Q: The site on the cell shape determination protein CcmA mixes exposed methionines with glycine-rich loops. How can a minibinder cover the greasy side chains while satisfying the polar backbone beside them?

The target sequence is: MESHGGKIEGPFAVDRDLTIHGMVAGQATVRSGCRLVLRGTVTSDLVIEPGAYAAVHGMVNGTVINQGGHVEIHGMVGAVVDTAPSSRTVIAHGAVITRRT

The starting binder is: SEEERILDALERGLDEEAEEFGLSPEARRELRKLVRRARREGLSTQEIAREVMRINPEVGESDPDAPPEGYNEFILRVFRQ

A: All structures and binding outcomes here are computed, not measured. The binder initially uses its third and fourth helices, laying Met53, Ile75 and Phe79 against a patch around target Met59 and Met76. Its Arg50, Asn72 and Arg80 hydrogen-bond to target backbone. Each candidate is compared with the reference, the best design so far.

Q: What would you anticipate from replacing Arg50 to Tyr together with Met53 to Glu?

A: A large decline in predicted binding. In the reference, these third-helix residues both touch target Thr98, and Met53 also lies against target Asn61, Met76 and Val77. The candidate has no reliable docked arrangement. Burying a charge could be costly, but the two replacements cannot be separated.

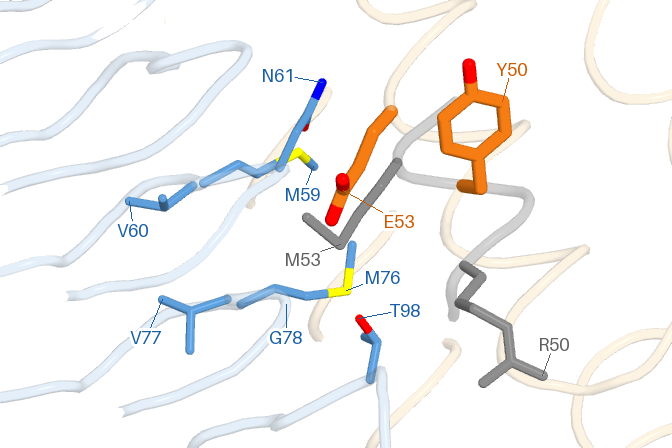
Met53 to Glu and Arg50 to Tyr, with old side chains gray, new ones orange, and target residues including Met76 and Thr98 blue. In every panel, a dashed line is a polar contact in that particular model; the discussion ignores those that don't recur across predictions.

Q: Would Pro67 to Asp compromise the binder's hold?

A: Unlikely; the hold is predicted to tighten, and this becomes the reference. The loop proline only grazes target Gly5, His21 and Gly22, and aspartate makes no lasting contact. The benefit may be indirect: binder Met53, Pro57 and Leu76 gain contacts with target Met59, Thr43 and Met76 respectively, though some packing elsewhere is lost.

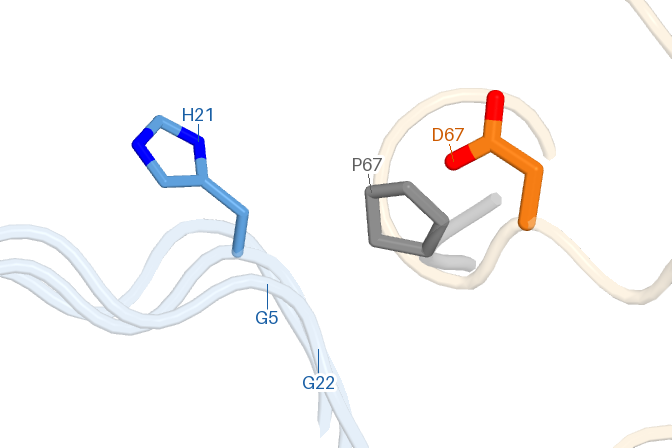
Pro67 to Asp, with target Gly5, His21 and Gly22.

Q: Does Met53 to Arg with Asn72 to Trp retain, exceed or fall short of the reference's binding?

A: It falls far short in the prediction. Met53 normally covers both central target methionines, while Asn72, on the fourth helix, hydrogen-bonds to target Thr41 and the backbone of Arg39 and Gly40. No convincing bound structure emerges, and either the new charge or the new bulk could be responsible.

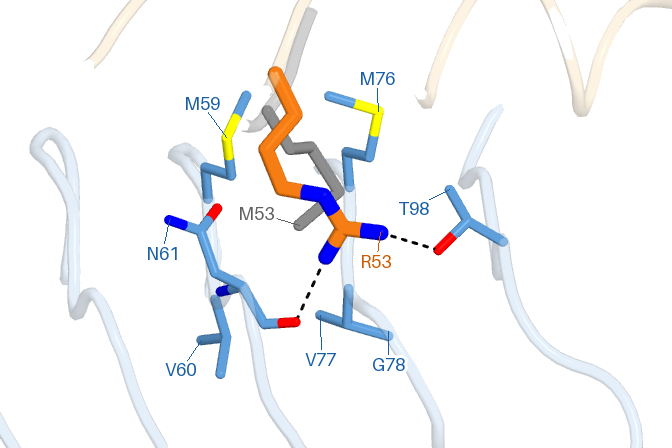
Met53 to Arg, with target Met59, Asn61, Met76 and Thr98.

Q: Does Asn72 to Phe alone make a stronger binder?

A: No, it is predicted to be far weaker, and its placement becomes uncertain. A phenyl ring cannot supply the amide's hydrogen bonds, and it probably fits poorly where asparagine nestles against target Gly58 and Met59.

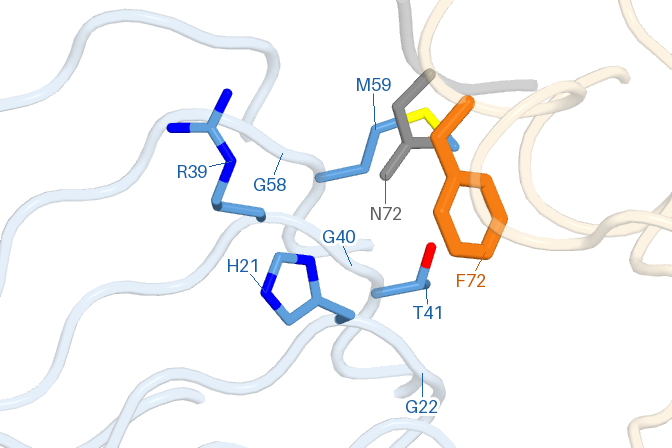
Asn72 to Phe, with target Arg39, Gly40 and Thr41.

Q: Is Ile75 to Val better, worse or a tie?

A: A predicted tie, so isoleucine stays. Both side chains reach from the fourth helix to target Met59, suggesting that the smaller branched hydrocarbon is enough.

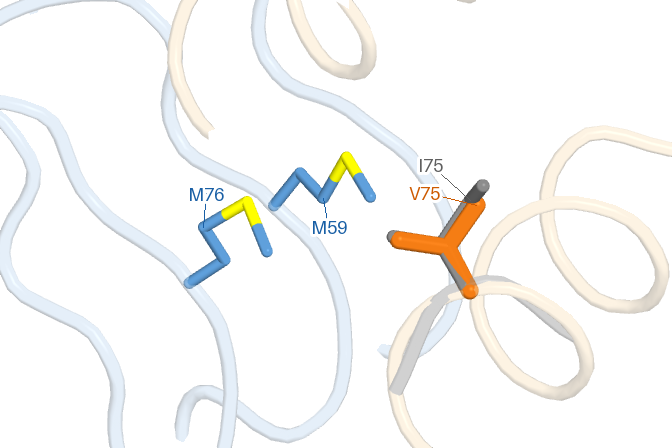
Ile75 to Val, with target Met59 and Met76.

Q: What do you expect from Val35 to Ile plus Arg50 to Glu?

A: A decline in computed binding. Position 35, on the second helix, makes no stable target contact either way. Glu50 loses arginine's hydrogen bond to the backbone of target Thr98, although its own backbone bonds to target Asn61. That loss is a plausible cause, but it is not isolated.

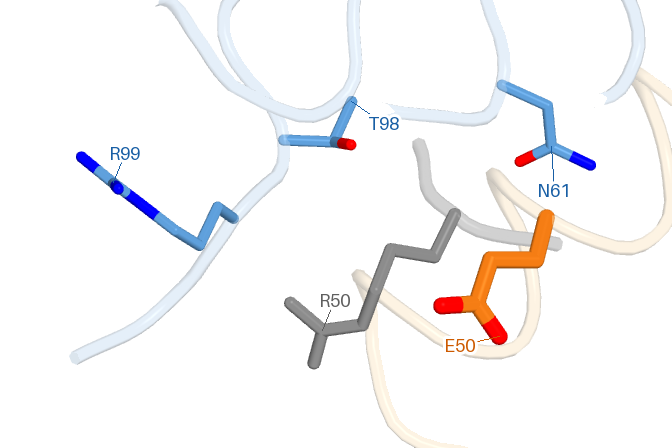
Arg50 to Glu, with target Asn61, Thr98 and Arg99.

Q: Would Pro57 to Ala with Ser62 to Arg loosen the hold?

A: Unlikely; the modelled hold tightens, and both replacements join Asp67 in the reference. Ala57 touches target Thr43 as proline does, while position 62 has no persistent partner before or after. Alanine may suit the third helix better than proline, but the contacts do not settle which replacement helps.

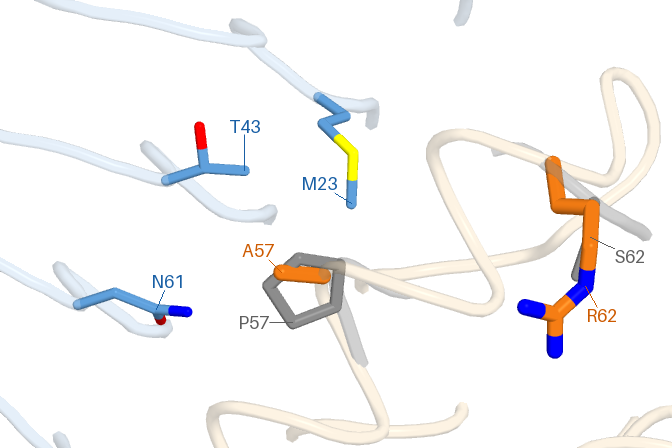
Pro57 to Ala and Ser62 to Arg, with target Met23, Thr43 and Asn61.

Q: How does Arg50 to Gln measure up to this reference?

A: It retains the predicted binding and is not adopted. Glutamine gives up packing against target Thr98 but still hydrogen-bonds to its backbone, so a positive charge seems unnecessary here.

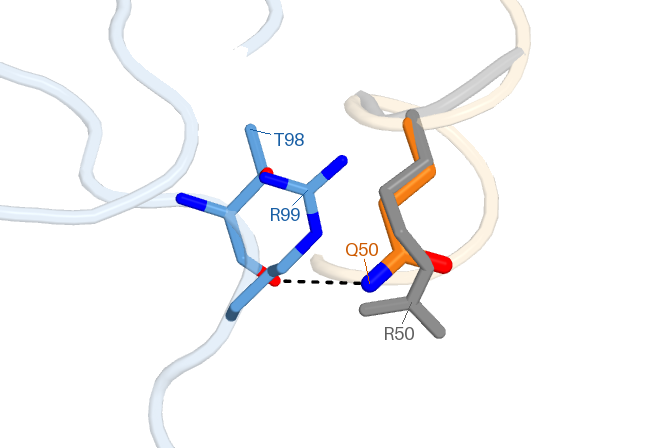
Arg50 to Gln, with target Thr98 and Arg99.

Q: Is Arg50 to Gln stronger when paired with Gly60 to Ala?

A: No, the pair is expected to bind about as well as the reference, which stays. Gln50 keeps the bond to target Thr98. On the third helix, Ala60 rests against target Met23, which glycine merely brushes, without evident benefit.

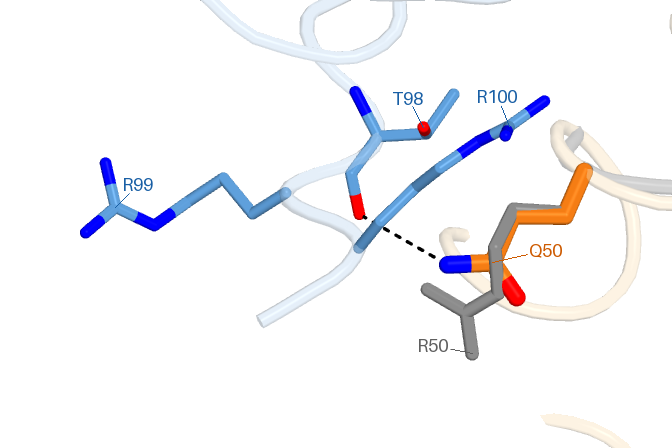
Arg50 to Gln, with target Thr98, Arg99 and Arg100.

Q: How would you tag Arg50 to Gln with Glu61 to Leu: better, worse or tie?

A: A computed tie, and neither is kept. Gln50 again bonds to target Thr98. Leu61, on the third helix, keeps contact with target Ala25 and adds Met23, but its backbone loses the bond to target Lys7. The added greasy contact brings no clear gain.

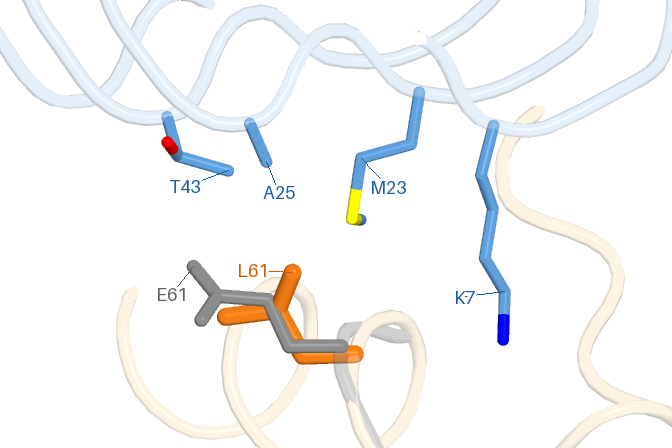
Glu61 to Leu, with target Lys7, Met23 and Ala25.

Q: What outcome would you anticipate for Gln46 to Ala plus Tyr71 to Phe?

A: Essentially no predicted change, so the reference stands. Ala46 loses the third helix's hydrogen bond to the backbone of target Ile97, while the fourth-helix ring at 71 still meets target Met59. Both the amide and the hydroxyl appear dispensable.

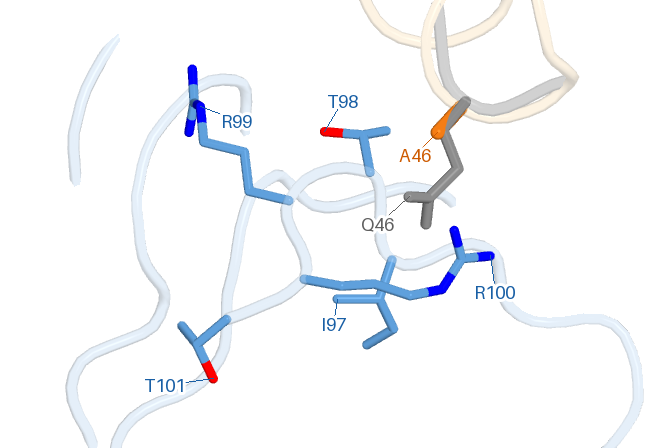
Gln46 to Ala, with target Ile97, Thr98 and Arg100.

Q: Would combining Glu61 to Leu and Ile75 to Val compromise the hold?

A: Unlikely; the modelled hold stays about the same, and the reference is unchanged. Leu61 reaches target Met23 and Ala25, this time preserving the backbone bond to Lys7, and Val75 still covers target Met59.

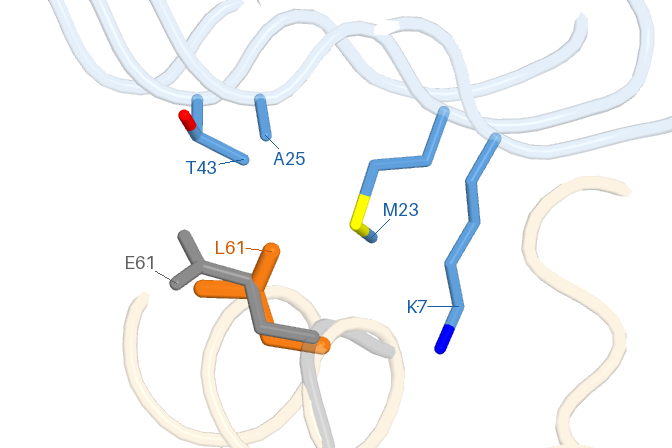
Glu61 to Leu, with target Lys7, Met23, Ala25 and Thr43.

Q: Does Asn56 to Gly with Gly60 to Ala match, exceed or fall short of the reference?

A: It exceeds it in predicted binding, and both are carried forward. Gly56 gives up asparagine's hydrogen bond to target Thr41 and its contact with Met59, while Ala60 settles against target Met23. Binder Met53 regains target Met59, and binder Glu69 gains a backbone-to-backbone bond with target His21. Since Ala60 brings no gain alongside Gln50, removing the side chain at 56 may let the third helix seat differently, alone or with alanine's help.

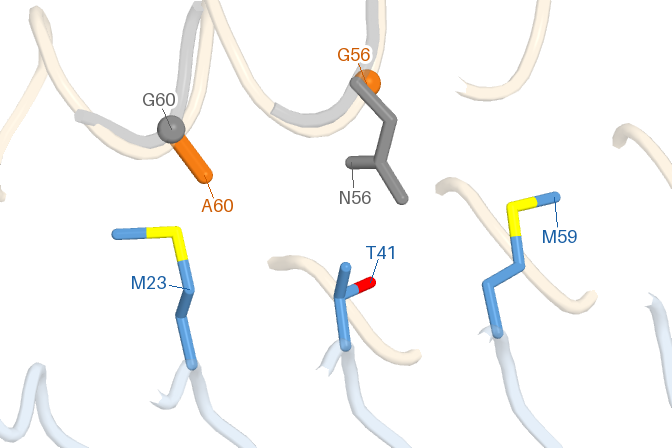
Asn56 to Gly and Gly60 to Ala, with target Met23, Thr41 and Met59.

Q: Is the Leu76 to Asn candidate a stronger binder?

A: No, it is predicted to bind about as well, and leucine stays. This fourth-helix position trades packing against target Gly75 and Met76 for a hydrogen bond to the backbone of target His57, apparently an even exchange.

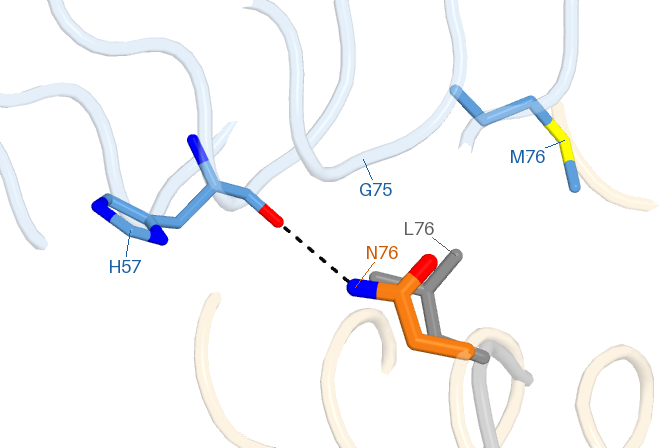
Leu76 to Asn, with target His57, Gly75 and Met76.

Q: Better, worse or tie for Glu69 to Arg with Leu76 to Arg?

A: Worse, by the prediction. On the fourth helix, Arg69 still touches target His21 and Arg39 but loses both hydrogen bonds to His21. Arg76 bonds to the backbone of target His57 and leaves Met76. Positive charge beside target Arg39 may add to the cost, though neither replacement is isolated.

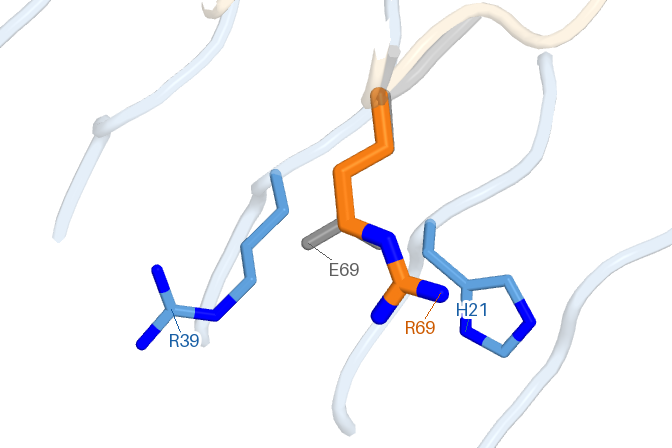
Glu69 to Arg, with target His21 and Arg39.

Q: What would you expect of Glu69 to Asn with Arg80 to Lys?

A: A decline in modelled binding. The shorter Asn69 loses the bonds to target His21 and the contact with Arg39. Further along the helix, Lys80 touches target Gly94 instead of bonding to the backbone of target His74. Losses at either position could matter.

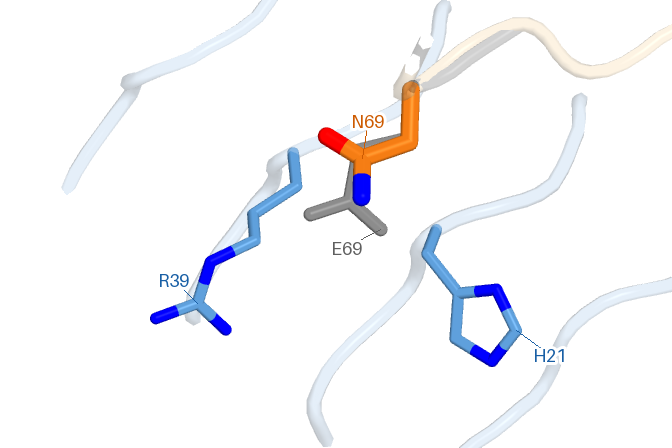
Glu69 to Asn, with target His21 and Arg39.

Q: Would Glu61 to Arg weaken the hold?

A: Unlikely; the predicted hold is similar, so glutamate stays. Arginine keeps contact with target Met23 and adds hydrogen bonds to target Thr43 and, through its backbone, Lys7. The contacts do not explain why these bring no gain.

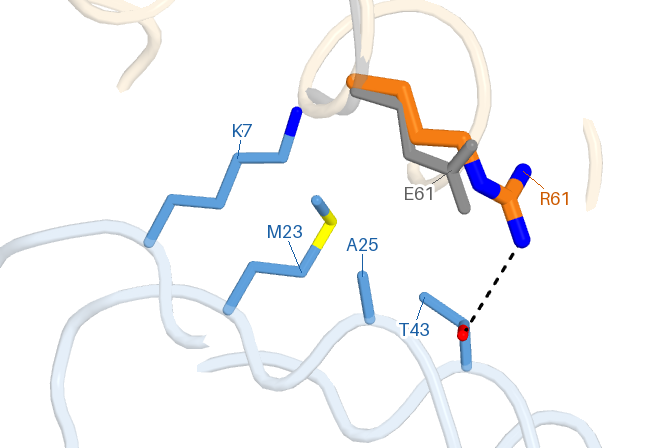
Glu61 to Arg, with target Lys7, Met23 and Thr43.

Q: Does Leu76 to Ile retain, exceed or fall short of the reference's binding?

A: It retains the computed binding without displacing the reference. Isoleucine keeps target Met76 but loses Gly75, and binder Ala49 and Val52 slip off Met76. This patch seems to tolerate some repacking.

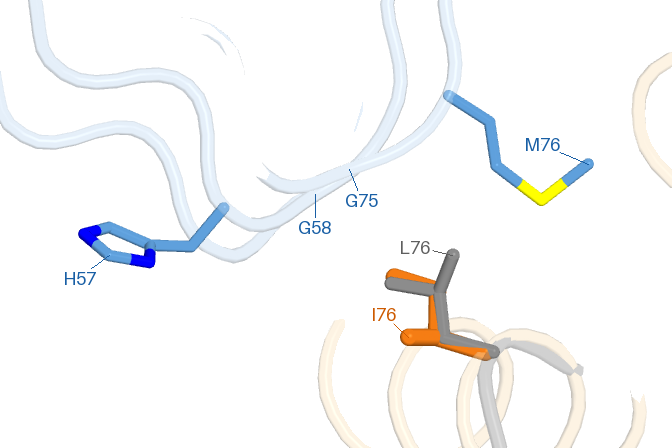
Leu76 to Ile, with target Gly75 and Met76.

Q: Does Glu69 to Gln with Leu76 to Phe bind more strongly?

A: No, about equally in the prediction, and neither is adopted. Phe76 spreads onto target His57, Gly58 and Met59. Gln69 loses the side-chain bond to target His21 but keeps the backbone one and still touches Arg39. Both weaker candidates altered at 69 lack that backbone bond, hinting that it matters more than the negative charge.

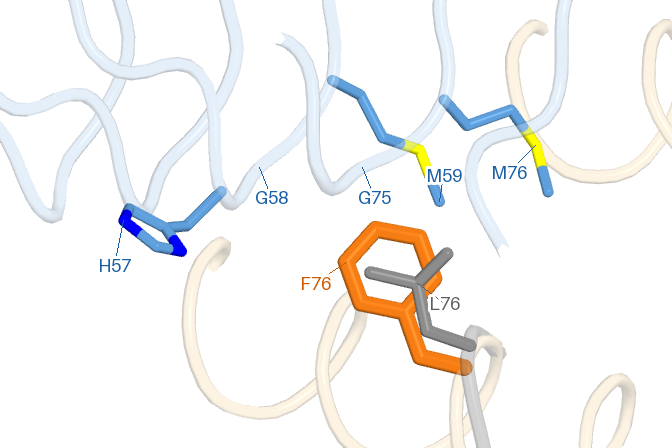
Leu76 to Phe, with target His57, Met59 and Met76.

Q: Which design comes out best overall?

A: The one carrying Asn56 to Gly, Pro57 to Ala, Gly60 to Ala, Ser62 to Arg and Pro67 to Asp. It is predicted to bind far better than the start, with a confidently modelled interface.

Its sequence is: SEEERILDALERGLDEEAEEFGLSPEARRELRKLVRRARREGLSTQEIAREVMRIGAEVAERDPDADPEGYNEFILRVFRQ

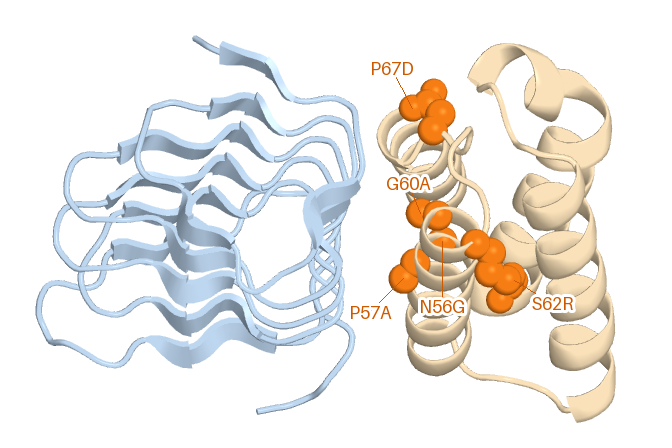
The final complex, with the target pale blue, the binder pale orange and side chains that differ from the start as orange spheres.

Q: What does this target want from a binder?

A: The predictions favor nonpolar cover for target Met59 and Met76, supplied by binder Met53 with Ala49, Val52, Ile75 and Phe79. Beside it they favor polar partners for the loops: most clearly a small amide at binder 72, along with arginine or glutamine at 50, glutamate or glutamine at 69, and possibly arginine at 80. They also favor aspartate at 67 and small residues at 56, 57 and 60, in a design that carries Arg62.

Binder positions 61 and 76 accept varied side chains, but extra contacts there bring no predicted gain. The results argue against a bulky ring at 72 and, less certainly because the replacements come paired, against charge at 53, glutamate or tyrosine at 50, and arginine or asparagine at 69.